A histidine on a helix of the allergen Asp f 15 marks the site considered here, its ring able both to hydrogen-bond and to stack against a partner. The partner is a helical minibinder of 65 residues.

Target: MKFTIPATLGLMVSLSSAAAISGTVTLSYDPMFDNAGLSLTQVACSDGTNGLITKGFTTAGSLPNFPNIGGSFAVEGYNSANCGKCFKVTWPVLNKSIFVTSIDRATGFNVAKRAMDTLTNNQAEHLGRINVTYEPAKPSDCGFKA

Starting binder: VLSLEELLSPERREFYRKELVKVYEYSDEEVEEFFEKVKEGKLTPVEQQILENMQYVFERYKARQ

Modelled complex:
């Protein structure tokens, strides 16, 4: 008796998205995300069906988890279905974690300098880039209402 | 990927010693233990990330020279 796993490749992709929820990537910073007045028109998660402007946010500072915001690998581009996705991001070196709201694309994470400073005891500028672990978090962990 | 000889070169070792003390708050004894673990291939996953971070900082420093 053979399982139908090979014929369910599309189903495995769906299950893989749920199962591919943790890992290790790079994290860097961009001071643009520290600017509370940064217009969300300037990021991938701007307007469109999935954008944050469409959900009623206008600036980086209007986001409930500011300044723990930035680009993430989950956002592939404009109007990504993963716009607003919340991650728990941990720097294992200090065992410090933050919740990051995904608002733009990046290879790993590219967050406000203040967010990286929280992870690194104010060493973001010196370090420039670190390796972090991530796992999905609830929207409420990033301050979004259920 | 750096060979063990490159990782432990006098220039890199001195740079990493300063980084371990200043950024990671290692004592001098912990620094020596760290380097012994590098030689023996016995770094913990966290210590391996520290080494990788220091390598990245060193390369940025060298690129700005």
């Amino acid at each position: 008796m053979k399982f139908t796993i090979p014929a369910t490749l599309g189903l495995m992709v769906s299950l893989s998205s749920a199962a591919a929820i943790s890992g290790t990537v790079t994290l860097s910073y961009d001071p643009m995300f520290d600017n509370a007045g940064l217009s969300l028109t300037q990021v991938a998660c701007s307007d469109g069906t999935n954008g944050l402007i469409t959900k009623g946010f206008t600036t980086a500072g209007s986001l409930p988890n500011f300044p723990n915001i930035g680009g993430s690998f989950a956002v592939e581009g404009y109007n990504s279905a993963n716009c607003g996705k919340c991650f728990k991001v941990t720097w294992p070196v200090l065992n410090k974690s933050i919740f990051v709201t995904s608002i733009d694309r990046a290879t790993g994470f590219n967050v406000a300098k203040r967010a990286m400073d929280t992870l690194t005891n104010n060493q973001a500028e010196h370090l420039g880039r670190i390796n972090v672990t991530y796992e999905p978090a609830k929207p409420s962990d990033c301050g979004f209402k259920a | 990927v750096l060979s063990l000889e490159e990782l432990l070169s006098p220039e890199r070792r001195e740079f990493y010693r300063k980084e371990l003390v200043k950024v990671y708050e290692y004592s001098d004894e912990e620094v020596e233990e760290f380097f012994e673990k590098v030689k023996e291939g016995k770094l913990t996953p966290v210590e391996q990330q520290i080494l990788e971070n220091m390598q990245y900082v060193f390369e940025r420093y060298k690129a700005r020279q």

All structures and outcomes are computed, and each change in binding reflects how a prediction model rates that variant's interface, with nothing measured.

On the target, His126 shares its helix with Gln123, Glu125 and Leu127. Gly128 and Arg129 follow in a loop, then Ile130 and Asn131 in a strand, while Trp91, Pro92 and Val93 form a neighboring patch. The binder meets this surface with its second and fourth helices. Every substitution is in the binder, and each step is compared with the current lead, which begins as the starting design.

Q: Ile50, on the binder's fourth helix, rests against the target's Val93. What does Ile50 to Thr do?

A: It is expected to reduce affinity sharply, and no reliable pose emerges. Threonine is smaller and carries a hydroxyl, so it probably covers the nonpolar valine poorly.

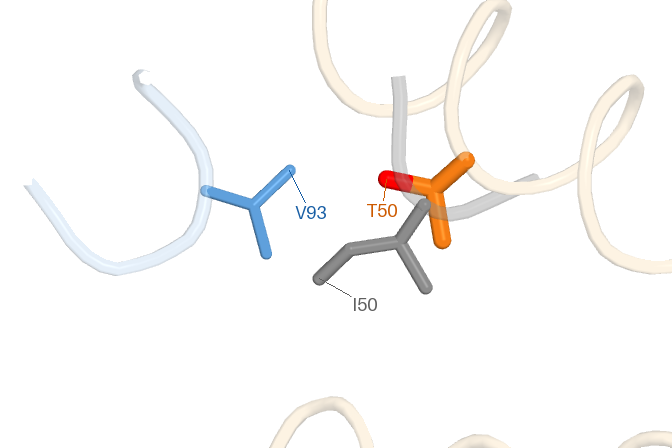
Ile50 to Thr beside Val93, with the old side chain gray, the new one orange and the target's residues blue. Each close-up shows one of several predicted models, with close polar atoms joined by dashes; the text counts only contacts that most of the models share.

Q: Asn53, on the same helix, only grazes the target's Trp91, Val93, Arg129, Ile130 and Asn131. How does Asn53 to Leu fare?

A: Binding is predicted to diminish greatly, and the binder cannot be placed with confidence. Leucine might seem suited to the nonpolar neighbors, but its branched tip may fit badly and offers nothing to nearby polar groups.

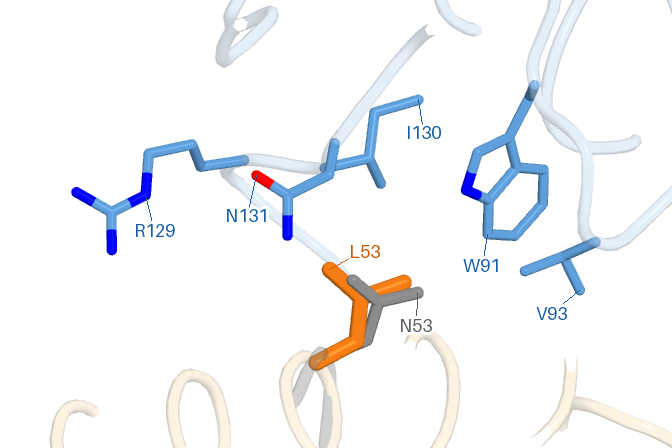
Asn53 to Leu, overlaid on the earlier pose, near the target's Trp91, Val93 and Arg129 to Asn131.

Q: On the second helix, Glu19 hydrogen-bonds to and lies against the target's His126, while Val23 brushes Gln123, His126 and Leu127. What follows from Glu19 to Asp with Val23 to Ile?

A: The pair is expected to enhance affinity and becomes the current lead. Asp19 keeps both kinds of contact with His126, Ile23 settles against Gln123 and His126, and the binder's Val57 now meets the histidine too. A shorter acid and a larger nonpolar group may enclose the ring better, though this step cannot divide the credit.

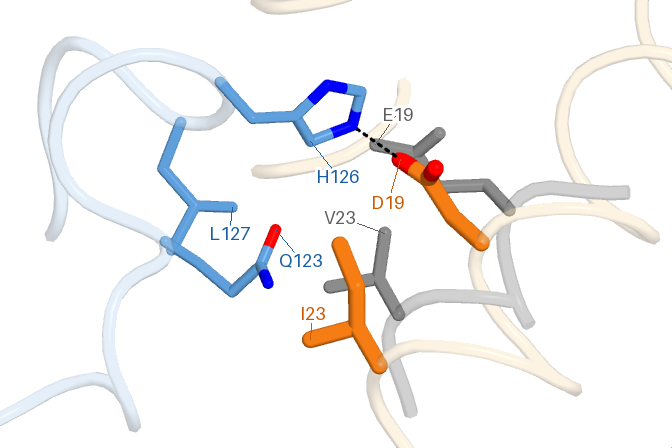
Val23 to Ile and Glu19 to Asp, with the target's Gln123, His126 and Leu127.

Q: Asp19 bonds to the target's His126, Pro45 has no steady contact, Asn53 makes glancing ones, and Val57 leans on His126 and Leu127. What about Asp19 to Glu, Pro45 to Ser, Asn53 to Ser and Val57 to Leu together?

A: A large reduction in affinity is expected, with no dependable pose. Several interface side chains change length at once, so none can be singled out.

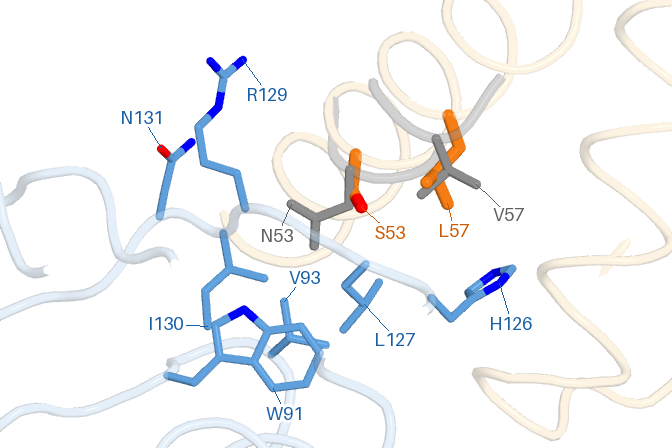
Val57 to Leu and Asn53 to Ser, with target residues including Trp91, His126, Leu127 and Ile130.

Q: Ile23 sits against the target's Gln123 and His126. Where does Ile23 to Lys lead?

A: It is predicted to diminish binding severely, leaving the pose uncertain. A flexible, positively charged chain is probably a poor replacement for compact packing beside the histidine.

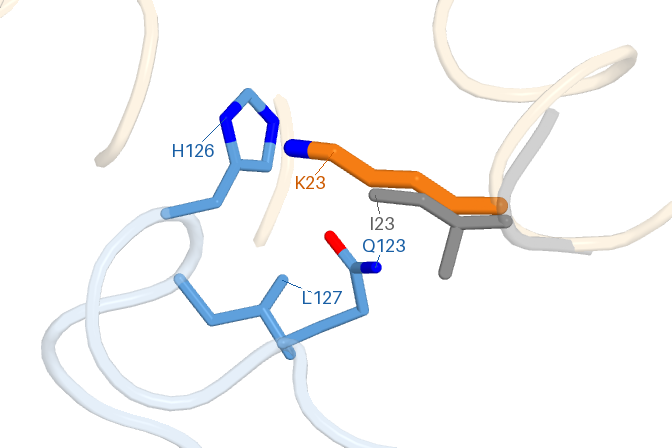
Ile23 to Lys, overlaid on the earlier pose, by the target's Gln123, His126 and Leu127.

Q: Ile23 has those same contacts, and the binder's Arg60 hydrogen-bonds to the target backbone at His126 and Leu127. What comes of Ile23 to Gln with Arg60 to Ser?

A: Affinity is expected to fall steeply, and no convincing complex forms. Glutamine makes position 23 polar, and serine is probably too short to reach the backbone. Either could be responsible.

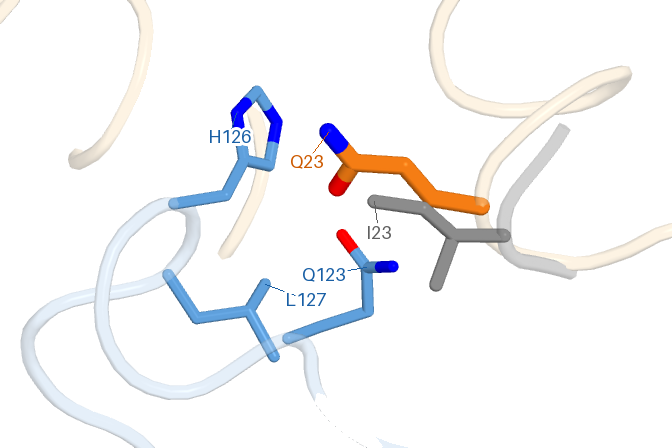
Ile23 to Gln, overlaid on the earlier pose, by the target's Gln123, His126 and Leu127.

Q: With Arg60 bonded to that stretch of backbone, what is the effect of Arg60 to Tyr alone?

A: Predicted binding diminishes drastically, again without a trustworthy pose. Arginine's long, positive side chain suits the exposed carbonyls near the end of a helix, an arrangement that a stiff phenol probably cannot copy.

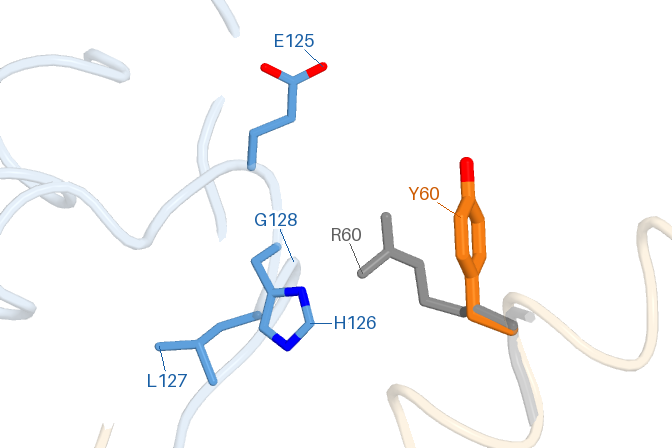
Arg60 to Tyr, overlaid on the earlier pose, near target residues Glu125 to Gly128.

Q: Pro10 and Lys18 make no steady contact, Gln49 skims the target's Trp91 patch and Asn131, and Val57 rests on His126 and Leu127. How do Pro10 to Glu, Lys18 to Glu, Gln49 to His and Val57 to Gln combine?

A: They are expected to reduce affinity greatly, and the binder's placement becomes unreliable. A polar amide at the nonpolar contact of position 57 is a plausible cause, but it is not tested alone.

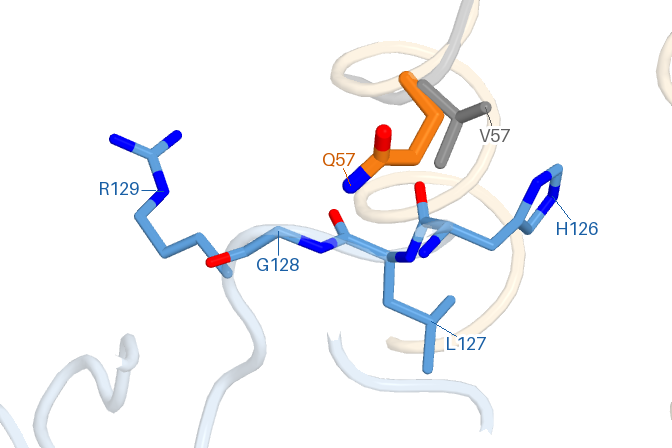
Val57 to Gln, overlaid on the earlier pose, near target residues His126 to Arg129.

Q: Asn53 still only grazes the target, including Leu127, Arg129 and Ile130. What does Asn53 to Gln bring?

A: It is predicted to boost binding and is carried forward. Gln53 packs against Leu127 and Ile130 and hydrogen-bonds to the backbone of Arg129. The extra methylene apparently supplies reach while keeping the amide that leucine lacks. The gain comes even though the binder's Ile23 eases off His126 and its Val46 off Val93.

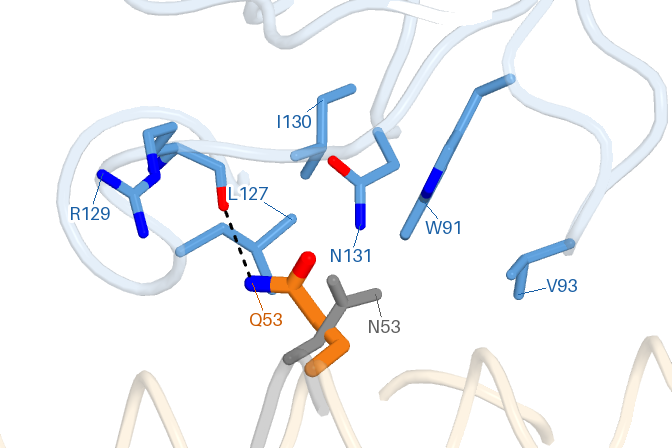
Asn53 to Gln among target residues including Leu127, Arg129 and Ile130.

Q: Val46, on the fourth helix, now has only a faint contact with the target's Val93. What about Val46 to Ile?

A: Enhanced affinity is expected, making this the current lead. Ile46 lies against the target's Pro92, so the added carbon probably closes a gap beside the nonpolar ring.

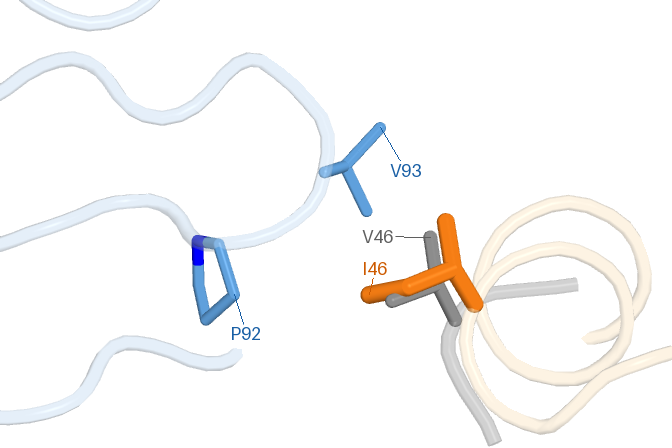
Val46 to Ile next to the target's Pro92 and Val93.

Q: Its neighbor Pro45 has no lasting contact with the target. How does Pro45 to Glu turn out?

A: Predicted binding is essentially unchanged, and the lead keeps proline. Glu45 also stays clear of the target, which likely explains why the charge is tolerated.

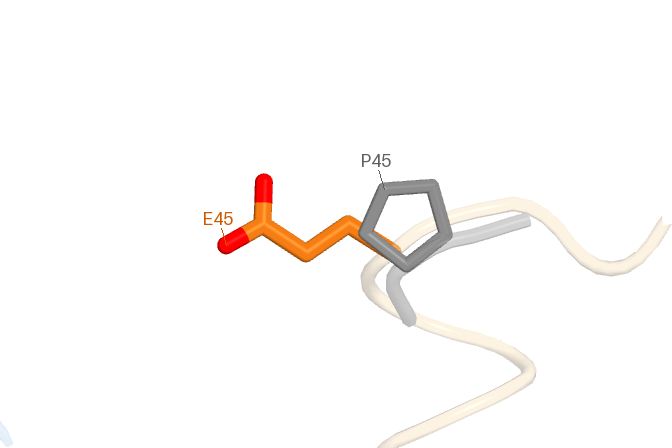
Pro45 to Glu, with no target residue close enough to draw.

Q: Gln53 engages the target's Leu127, Arg129 and Ile130, and Arg60 now bonds to the backbone of Glu125 and His126. What happens with Gln53 to Thr and Arg60 to His?

A: The combination is expected to reduce affinity by a wide margin. Thr53 merely brushes Leu127 and Ile130, and His60 holds no steady contact. Both side chains seem too short for the backbone bonds, though their shares of the loss are unknown.

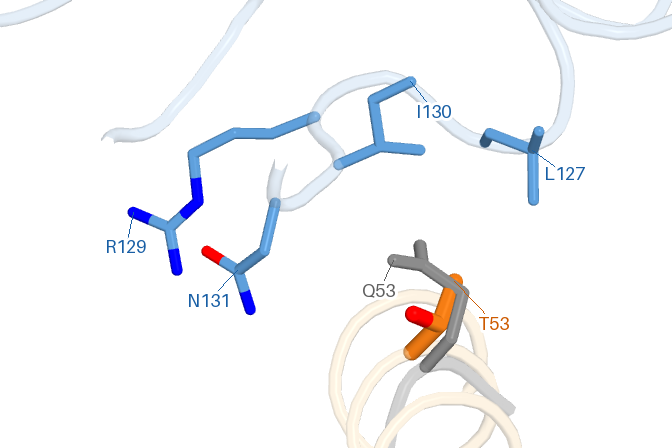
Gln53 to Thr near the target's Leu127, Arg129, Ile130 and Asn131.

Q: Val57 lies against the target's His126 and Leu127. What does Val57 to Glu do?

A: Binding is predicted to diminish heavily. Yet Glu57 hydrogen-bonds to His126 and still packs against Leu127, and the binder's Gln53 gains a bond to the Leu127 backbone. The cost of partly burying a charge, and of losing packing on the histidine, probably outweighs these new bonds.

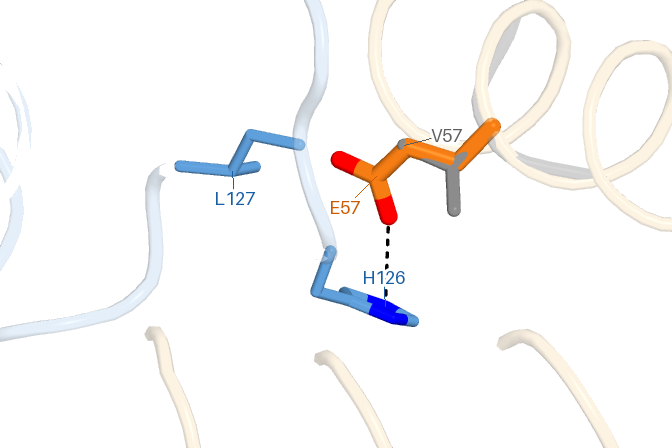
Val57 to Glu beside the target's His126 and Leu127.

Q: Val21, on the second helix, makes no regular contact with the target. What follows from Val21 to Lys?

A: Affinity is expected to stay about level, and the substitution is not kept. Lys21 likewise remains outside the interface.

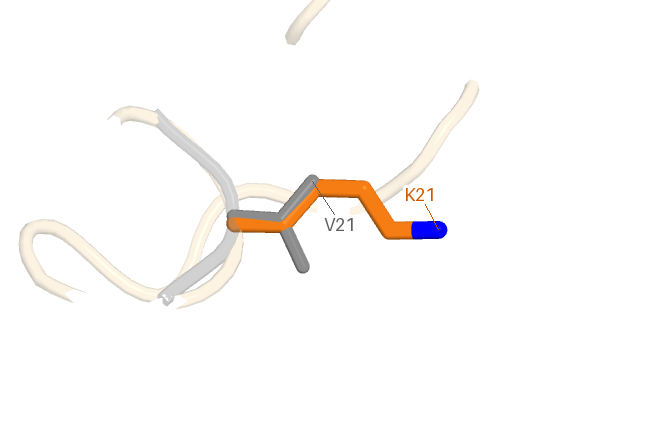
Val21 to Lys, with no target residue near enough to show.

Q: Asp19 bonds to and packs against the target's His126, and Ile50 covers Val93. How do Asp19 to Asn and Ile50 to Met fare?

A: Together they are predicted to diminish binding greatly. Asn19 keeps the hydrogen bond but loses the packing, Met50 still meets Val93, and the binder's Ile23 regains His126. The missing charge or methionine's flexibility may matter, but such modest contact changes do not explain so large a drop.

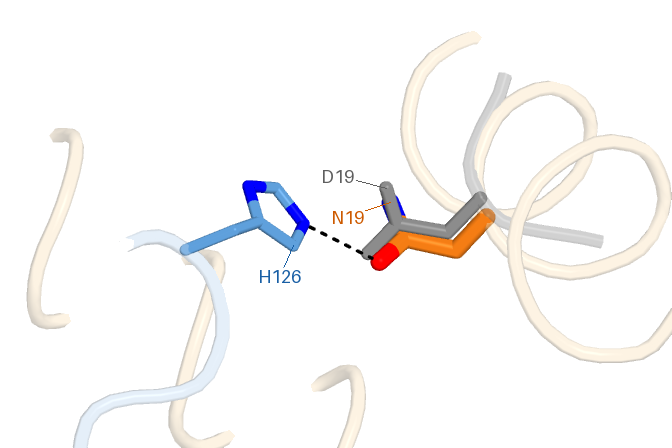
Asp19 to Asn beside the target's His126.

Q: Glu14, also on the second helix, has no steady partner on the target. What is the result of Glu14 to Lys?

A: Little change in binding is predicted, so the current lead stands. Lys14 finds no partner either, and the reversed charge is probably too remote to matter.

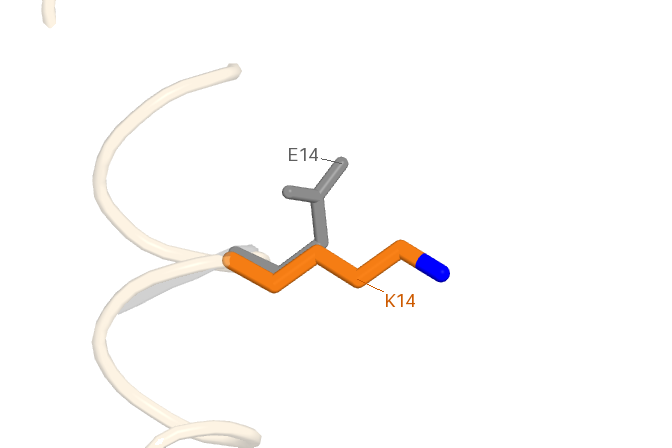
Glu14 to Lys, with no target residue in drawing range.

Q: Glu25 in a loop, Glu36 on the third helix, and Gln48 and Gln55 on the fourth all lack steady target contacts. What about Glu25 to Gly, Glu36 to Arg, Gln48 to Glu and Gln55 to Val?

A: The set is expected to enhance affinity, and all four enter the lead. None of the new residues engages the target consistently, so the contacts do not explain the gain. An effect on the binder's own fold is possible, but no single substitution can claim it.

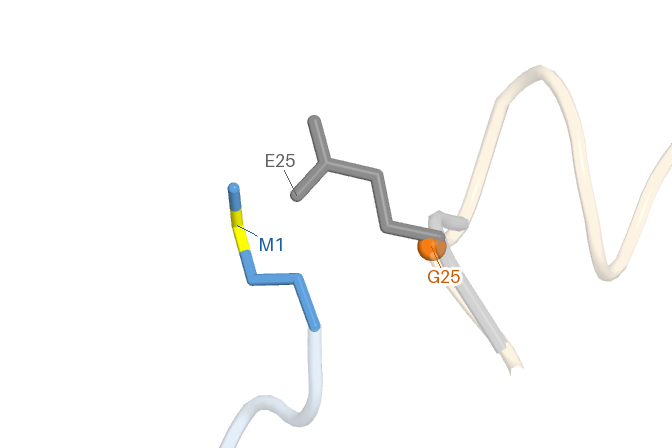
Glu25 to Gly near the target's Met1, with the old binder overlaid on the new pose.

Q: Tyr56, on the fourth helix, lies against the target's Arg129. What does Tyr56 to Phe change?

A: Expected affinity is much the same, and tyrosine stays. Phe56 makes the same contact, suggesting that the ring does the packing and the hydroxyl adds little.

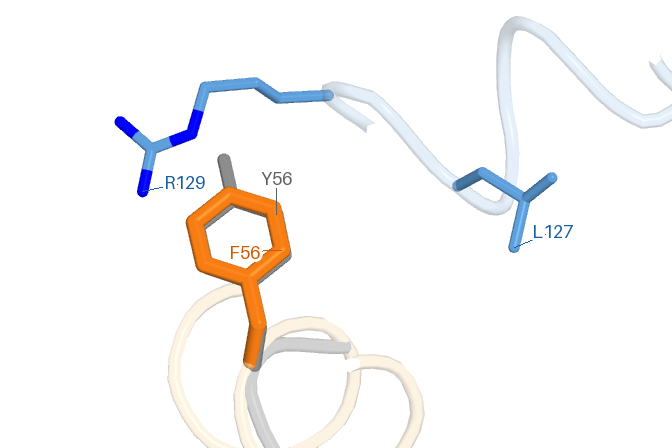
Tyr56 to Phe by the target's Leu127 and Arg129.

Q: Asp19 still hydrogen-bonds to and rests against the target's His126. What does Asp19 to Glu do on its own?

A: It is predicted to diminish binding sharply. Glu19 keeps both contacts, but the pose shifts, with the binder's Ile23 meeting His126 and its Arg60 bonding to the Leu127 backbone. The longer acid may preserve its bond only by displacing the binder, so in this lead the length appears to matter even at equal charge.

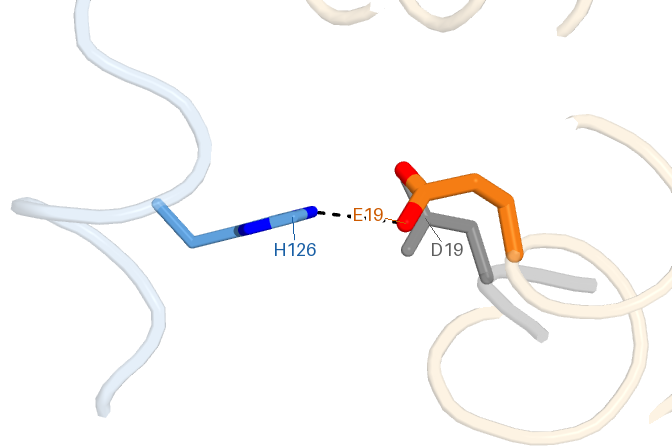
Asp19 to Glu beside the target's His126.

The best design overall carries Glu19 to Asp, Val23 to Ile, Glu25 to Gly, Glu36 to Arg, Val46 to Ile, Gln48 to Glu, Asn53 to Gln and Gln55 to Val. It is predicted to bind far better than the starting design, with a confidently modelled interface.

Final binder: VLSLEELLSPERREFYRKDLVKIYGYSDEEVEEFFRKVKEGKLTPIEEQILEQMVYVFERYKARQ

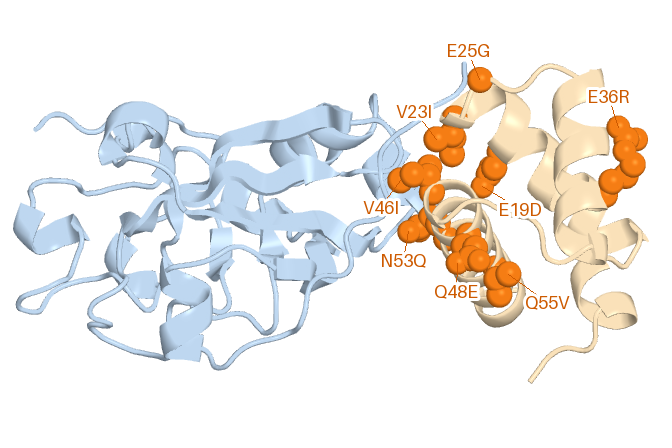
The whole final complex, with the target pale blue, the binder pale orange and side chains that differ from the start as orange spheres.

Around the target's His126, the predictions favor a short acid at binder position 19 and compact nonpolar side chains nearby: Ile23 against Gln123, and Val57 against His126 and Leu127. They favor long polar side chains where the target offers backbone, with Gln53 reaching Arg129 while packing on Leu127 and Ile130, and Arg60 reaching Glu125 and His126. The target's Trp91, Pro92 and Val93 are best covered by nonpolar surface, supplied by the binder's Tyr24 (never varied), Ile46 and Ile50. At binder position 56, either tyrosine or phenylalanine serves against Arg129.

The predictions disfavor charge at binder positions 23 and 57, threonine at 50, leucine at 53, a longer acid at 19 and replacement of Arg60, while positions 14, 21 and 45 tolerate a change in charge. An extra hydrogen bond does not by itself improve predicted affinity here, and the favored side chains match their spot in both length and polarity.